User: The target is a VapC family toxin of a type II toxin-antitoxin system, from Alphaproteobacteria.

Target sequence: MVIDASATLVWCFQDEIGEADLHLLDRLRSERIDVPGLWLLELANALALAERKRRITAADTAGFLSLLEQLDIDVHAETWRDVFSTILPLSRAQTLTAYDAAYLDLAMRLGVPLASKDRALCAAAERVGVEVVAV

Starting nanobody: EVQLLESGGGLVQPGGSLRLSCAASGRNFIIVAMAWFRQAPGKERELVSEISREGKTKYADSVKGRFTISRDNSKNTLYLQMNSLKPEDTAVYYCNALALLGAFLLNYWGQGTLVTVSS

Predicted structure:
């Protein structure tokens, strides 16, 4: 399954966790997770910002990273060709940011479902025949 | 910290029934998953049954059709209905819970409840 930063970060922010998020987390304990390389930077940026705003502590970040280490996560680095020959055209065709298109491209290439809280990304996934997991 | 309290174990004759309960308590935790394990004398601890938050169940082959797992998410309570009990079901039964405590995903174990099946 491909997950994006929006579906992942909620596990660090307990005030945002809903039943669908807990169902996804429980499911992902036994499933392979596939993410683009940018996912790491998106998480790092969001965690740093949340700490700066005192929404979370450094201990909360450590707990979240420990949670991620318990999951079967495979990080897929994008090549120059992936970005400019595939992701950029997909971004244009689906009216997505290049960041969202990177997630969609990965799900399409692997033939796996996508989980995201981003409505535009989910709608694009449905248009191209990628299964969307509710979150 | 999360605490798990098992109850419902005891001595029962072959063919009898027991219902185990496991109540989770503590502060600032969210239960992600719950399961029953057992350990017979001289054996390794084994999974008996697990239940997802959606209510999907899995059973060890040795208990299928005889045992029923259920959970009450509102009470953070896990149940195991054990029917048609056999001497080979004799074991200490442990509740296991996977919980979010803050952002940490941690496993918790109960103290166990003894089930003895004998004539």
């Amino acid at each position: 399954m491909v997950i994006d930063a929006s579906a992942t970060l909620v596990w660090c922010f307990q005030d945002e966790i809903g039943e669908a998020d807990l169902h996804l987390l429980d499911r992902l304990r036994s499933e392979r997770i596939d993410v683009p390389g940018l996912w790491l930077l998106e998480l790092a940026n969001a965690l740093a910002l949340a700490e700066r705003k005192r929404r979370i502590t450094a201990a909360d970040t450590a707990g979240f990273l420990s949670l991620l280490e318990q999951l079967d996560i495979d990080v897929h680095a994008e090549t120059w060709r992936d970005v400019f020959s595939t992701i950029l055209p997909l971004s244009r065709a689906q009216t997505l940011t290049a960041y969202d298109a990177a997630y969609l491209d990965l799900a399409m290439r692997l033939g796996v479902p996508l989980a995201s809280k981003d409505r535009a990304l989910c709608a694009a996934a449905e248009r191209v025949g990628v299964e969307v997991v509710a979150v | 910290e999360v605490q798990l309290l098992e109850s419902g174990g005891g001595l029962v004759q072959p063919g009898g029934s027991l219902r185990l309960s496991c109540a989770a308590s503590g502060r600032n935790f969210i239960i992600v998953a719950m399961a029953w394990f057992r350990q017979a004398p001289g054996k390794e601890r084994e999974l008996v049954s697990e239940i997802s938050r959606e209510g999907k169940t899995k059973y060890a082959d040795s208990v299928k059709g005889r045992f029923t797992i259920s959970r009450d998410n509102s009470k953070n309570t896990l149940y195991l209905q054990m029917n048609s009990l056999k001497p080979e079901d004799t074991a200490v039964y442990y509740c296991n819970a996977l919980a979010l405590l803050g952002a940490f995903l941690l496993n918790y174990w109960g103290q166990g409840t003894l089930v003895t099946v004998s004539s």

Model: None of these binders has been made or tested, so every structure and outcome is a prediction.

User: Numbering each chain sequentially, if the binder edit V32L were the only difference from the start, would binding remain the same?

Model: Yes, it is predicted to stay about the same. In CDR1, V32 rests against target D26, whereas L32 meets target L22 and L25. Binder L100 loses its own contact with L25, so the changes may cancel. The start remains the reference, the best design so far.

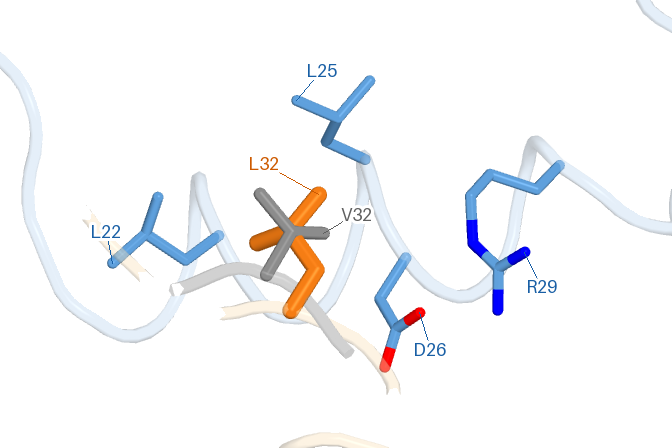
V32L beside target L22, L25 and D26, with the old side chain gray, the new one orange and target residues blue. These views use one predicted model apiece and draw its polar contacts as dashes; only those that persist from model to model count as bonds in the text.

User: Is binding lower or higher after A103F?

Model: Much lower, by prediction. A103 in CDR3 nestles against target C12, G63 and F64, where a phenyl ring probably lacks room. The mutant has no reliable pose and is dropped.

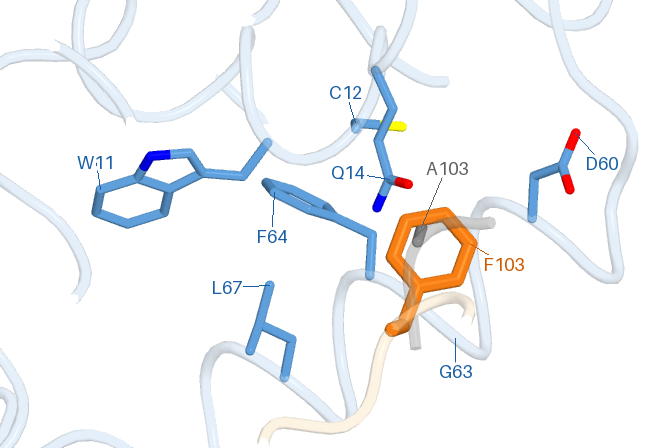
A103F among target C12, G63 and F64.

User: What about S52E with F104G? Worth it?

Model: Probably not; predicted binding falls sharply, and the mutant cannot be placed confidently. S52 in CDR2 grazes target D26, and F104 in CDR3 lies on target G63. Glutamate might repel D26 and glycine removes the ring, but their effects cannot be separated.

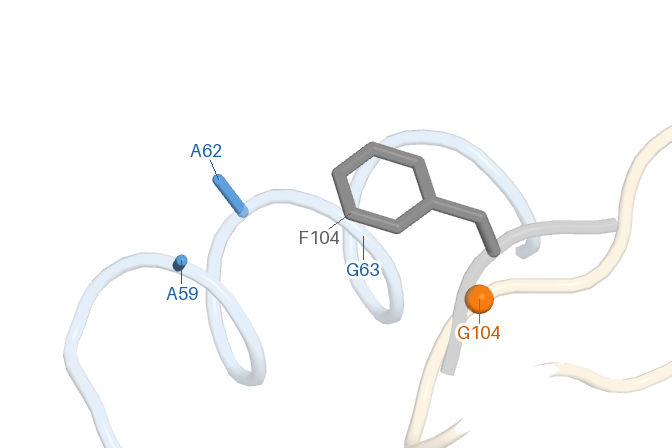
F104G near target A59, A62 and G63.

User: If only L98V and L105H were changed, would binding hold?

Model: No, a large decrease is predicted, with no dependable pose. In CDR3, L98 leans on target R29, while L105 contacts target L67 and makes a backbone hydrogen bond to target Q70. Either the shorter valine or the more polar histidine could spoil the packing.

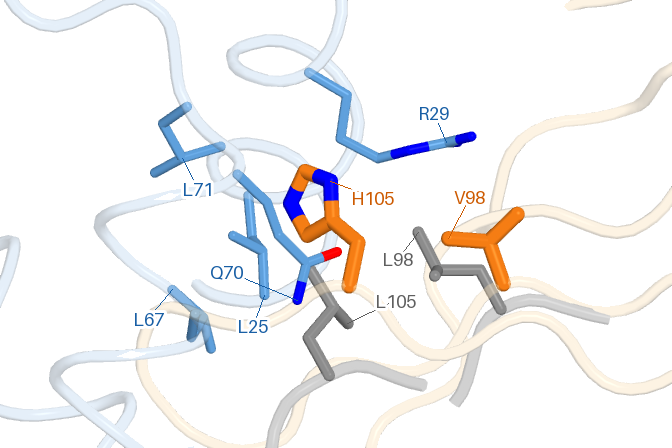
L98V and L105H laid onto the earlier pose, near target R29, L67 and Q70.

User: Does L101Q raise or lower binding?

Model: It lowers predicted binding and leaves the pose uncertain. L101 in CDR3 only brushes target Q14, so the contacts do not explain the loss.

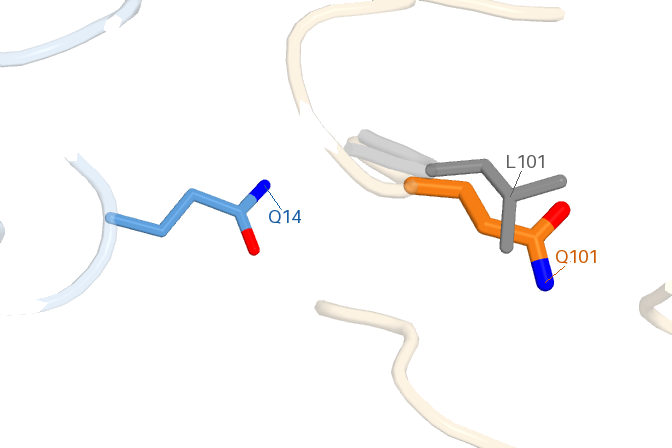
L101Q beside target Q14.

User: Is G102S worth making?

Model: Probably not; binding is predicted to fall. The backbone of G102 in CDR3 hydrogen bonds to target Q14, and the mutant has no clear placement. The loop may need a conformation that glycine adopts more easily.

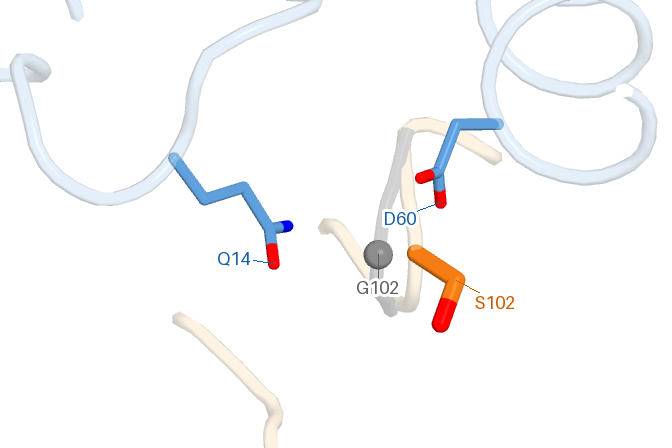
G102S near target Q14 and D60.

User: With E54F as the only difference, would binding stay the same?

Model: No, it is predicted to increase. E54 in CDR2 contacts target H23, while F54 spreads across target L22, H23 and D26. The ring plausibly covers this helix better, and a negative charge near D26 is gone. Binder S52 gains a hydrogen bond to D26, although binder V32 and L100 lose their packing against target D26 and L25, respectively. This mutant becomes the reference.

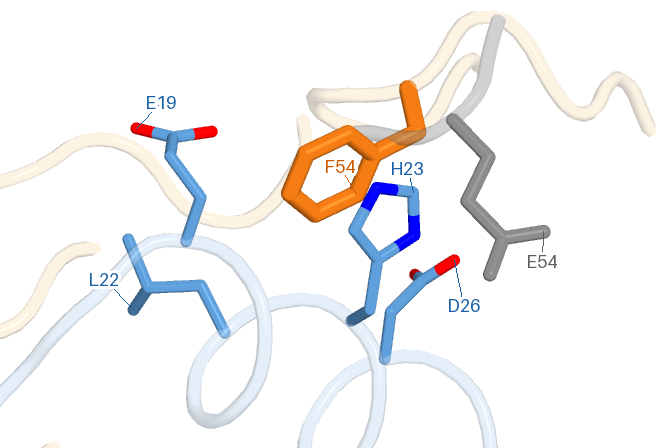
E54F against target L22, H23 and D26.

User: Is binding lower or higher after R53Y?

Model: Far lower in the prediction, with no trustworthy pose. R53 in CDR2 forms a salt bridge with target E19 and touches target L22. Tyrosine cannot supply the positive charge, which likely matters here.

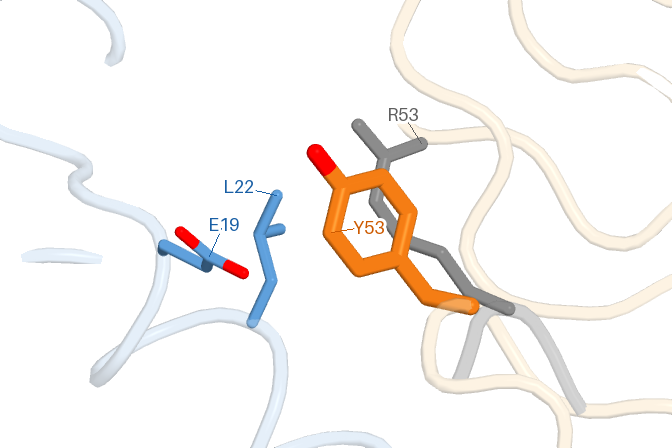
R53Y beside target E19 and L22.

User: Would F104L with L105V be worthwhile?

Model: Probably not; a steep fall is predicted, and the pose is unresolved. Binder F104 covers target G63, and binder L105 lies along target L67 and Q70. Smaller side chains may reach this helix poorly, though neither edit is isolated.

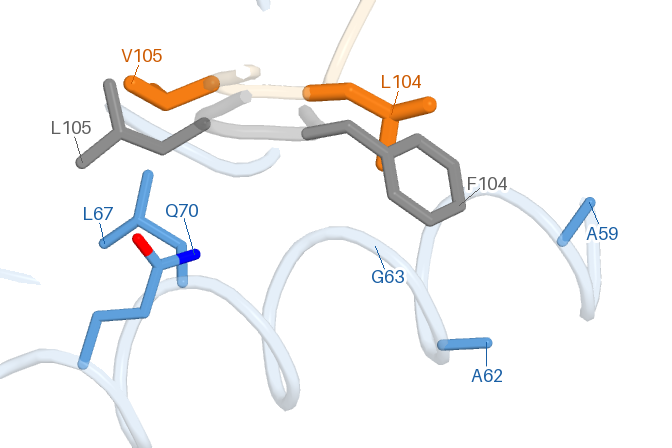
F104L and L105V laid onto the earlier pose, near target G63, L67 and Q70.

User: Would binding be unchanged with F54L alone?

Model: No, it is predicted to drop greatly, with no convincing pose. Leucine is still hydrophobic, so the surface formed by target L22, H23 and D26 seems to favor the broad, flat ring.

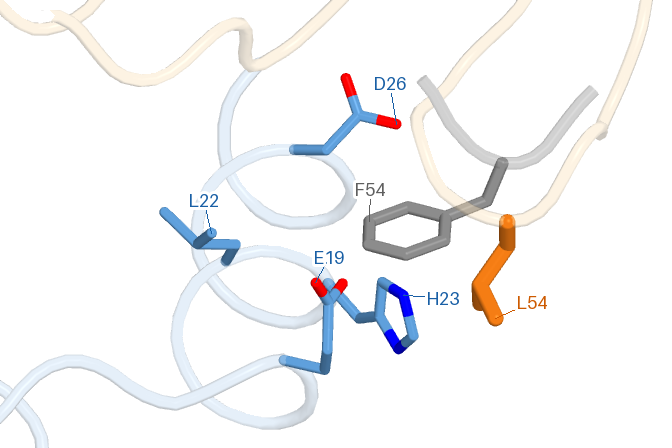
F54L against target L22, H23 and D26.

User: On the present reference, does V32L lower or raise binding?

Model: It raises predicted binding. Here V32 only skims target L25 and R29, while L32 settles against L25, D26 and R29. The same edit is neutral before E54F, which suggests that the longer side chain restores packing loosened by that change. V32L joins E54F in the reference.

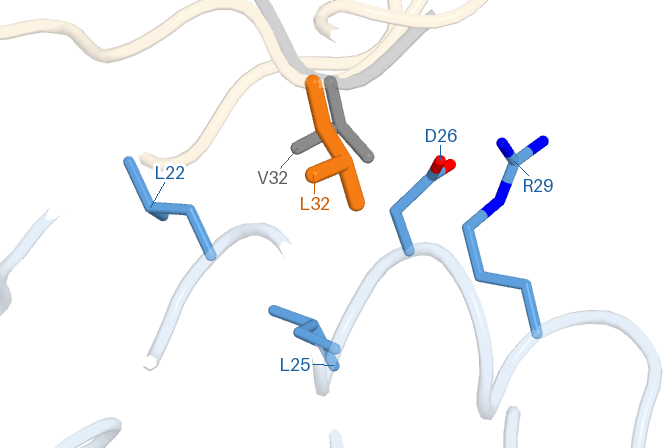
V32L against target L25, D26 and R29.

User: How about I30E with F54L? Worth it?

Model: Probably not; predicted binding falls a long way, and no reliable pose emerges. I30 in CDR1 contacts target Q14 and L22, where a charge may fit badly. But losing the ring against target L22, H23 and D26 is already very costly alone, so I30E cannot be judged.

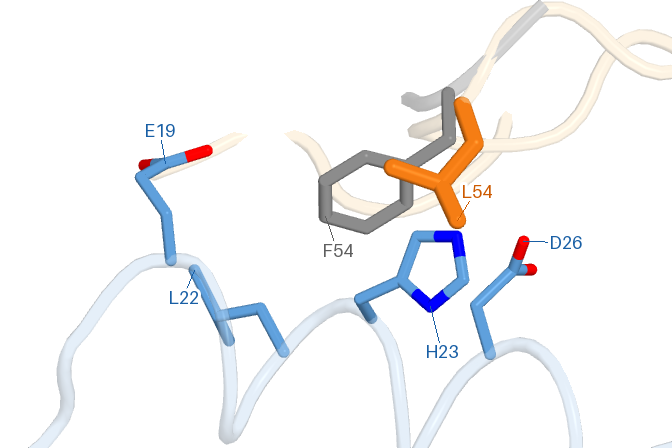
F54L laid onto the earlier pose, near target L22, H23 and D26.

User: If L101R and F104L were the only differences, would binding remain the same?

Model: No, a decrease is predicted. R101, like the leucine, hardly reaches target Q14. L104 keeps the contact with target G63 but loses the one F104 has with target A62. That may contribute, as may the new charge.

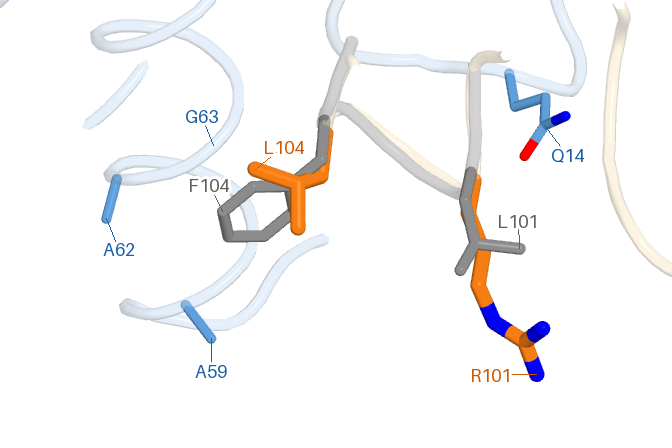
L101R and F104L near target Q14, A62 and G63.

User: Is binding lower or higher after K56R?

Model: Neither; the prediction is essentially the same. K56 in CDR2 hydrogen bonds to target S30, whereas R56 merely grazes target D26, R27 and S30. Binder I30 also loses its contact with target Q14. Neither interaction appears essential, and the reference keeps K56.

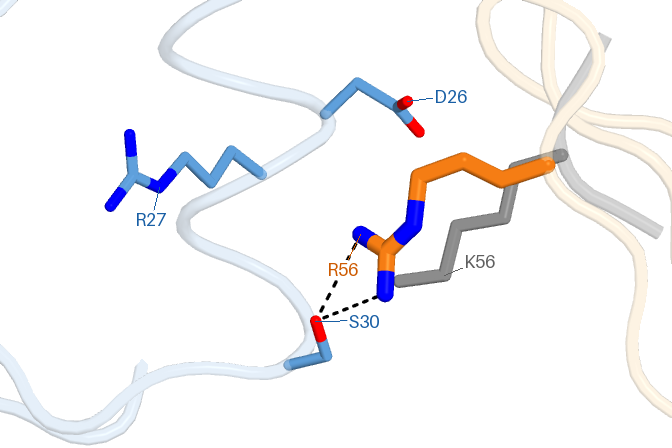
K56R near target D26, R27 and S30.

User: Is L32N worth a try?

Model: Probably not; a large loss is predicted, with the placement uncertain. Binder L32 fits against target L25, D26 and R29. Asparagine is similar in size but polar, so it probably pairs poorly with L25 and the nonpolar parts of its neighbors.

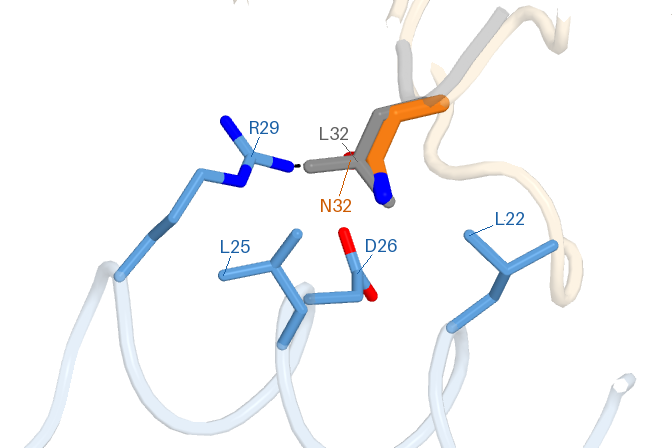
L32N against target L25, D26 and R29.

User: Would binding stay the same with just L100F and A103P?

Model: No, it is predicted to increase. In CDR3, L100 makes only glancing contacts, while F100 packs against target W11, I17, L22 and L67. P103 keeps the alanine's contacts with target G63 and F64 and adds C12 and D60. Elsewhere, binder L32 trades target R29 for L22, binder I30 loses target Q14, and binder R53 loses target L22. The aromatic ring may fill a hydrophobic hollow and proline may stiffen the loop, but neither can be credited alone. Both enter the reference.

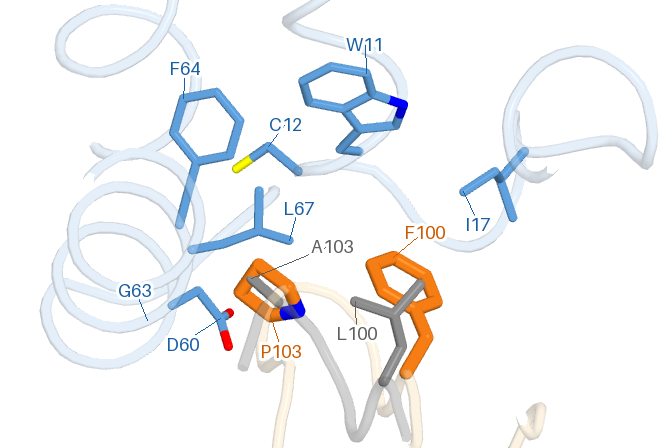
L100F and A103P among target W11, C12, I17, D60, G63, F64 and L67.

User: Is binding lower or higher after R53K with P103K?

Model: Much lower, by prediction, with no credible pose. Lysine keeps the charge of R53 but may bridge to target E19 less well. It is also long and charged for the place P103 occupies against target C12, D60, G63 and F64. Either edit could be responsible.

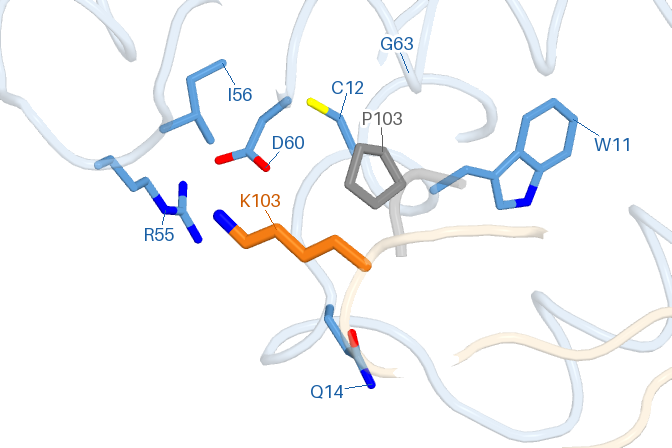
P103K laid onto the earlier pose, near target C12, D60 and G63.

User: Which design is best overall?

Model: The one carrying V32L, E54F, L100F and A103P. It is predicted to bind far better than the start, with moderate confidence in the modelled interface.

Final sequence: EVQLLESGGGLVQPGGSLRLSCAASGRNFIILAMAWFRQAPGKERELVSEISRFGKTKYADSVKGRFTISRDNSKNTLYLQMNSLKPEDTAVYYCNALAFLGPFLLNYWGQGTLVTVSS

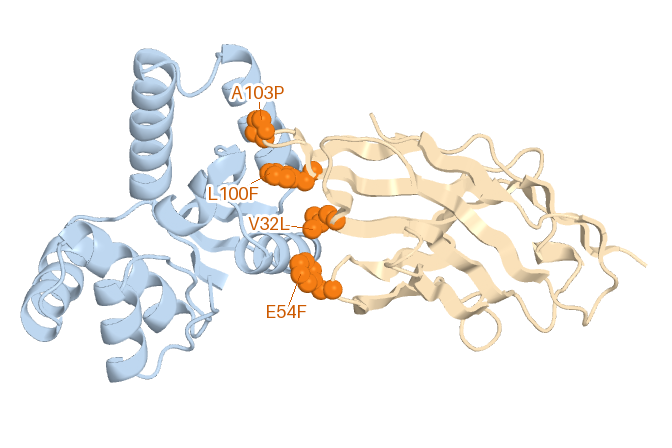
The final complex, with the target pale blue, the binder pale orange and the side chains changed from the start as orange spheres.

User: What does this target want from a binder?

Model: The predictions favor hydrophobic packing on its helices, supported by polar contacts. Along target L22 to D26, they favor leucine at binder position 32 together with phenylalanine at 54, with binder I30 alongside. Binder R53 and E50 form salt bridges with target E19 and R29, respectively, and binder L98 also rests on R29. Binder S52 hydrogen bonds to target D26, while the bond from binder K56 to target S30 seems dispensable.

In CDR3, they favor an aromatic F100 against target W11, I17, L22 and L67, paired with a compact P103 by target G63 and F64. They also favor keeping binder L101, G102, F104 and L105.

On the binder, they argue against asparagine at 32, tyrosine at 53, leucine at 54, glutamine at 101, serine at 102 and bulk at 103. Smaller side chains at 98, 104 and 105 also look unfavorable, though that evidence comes only from paired edits.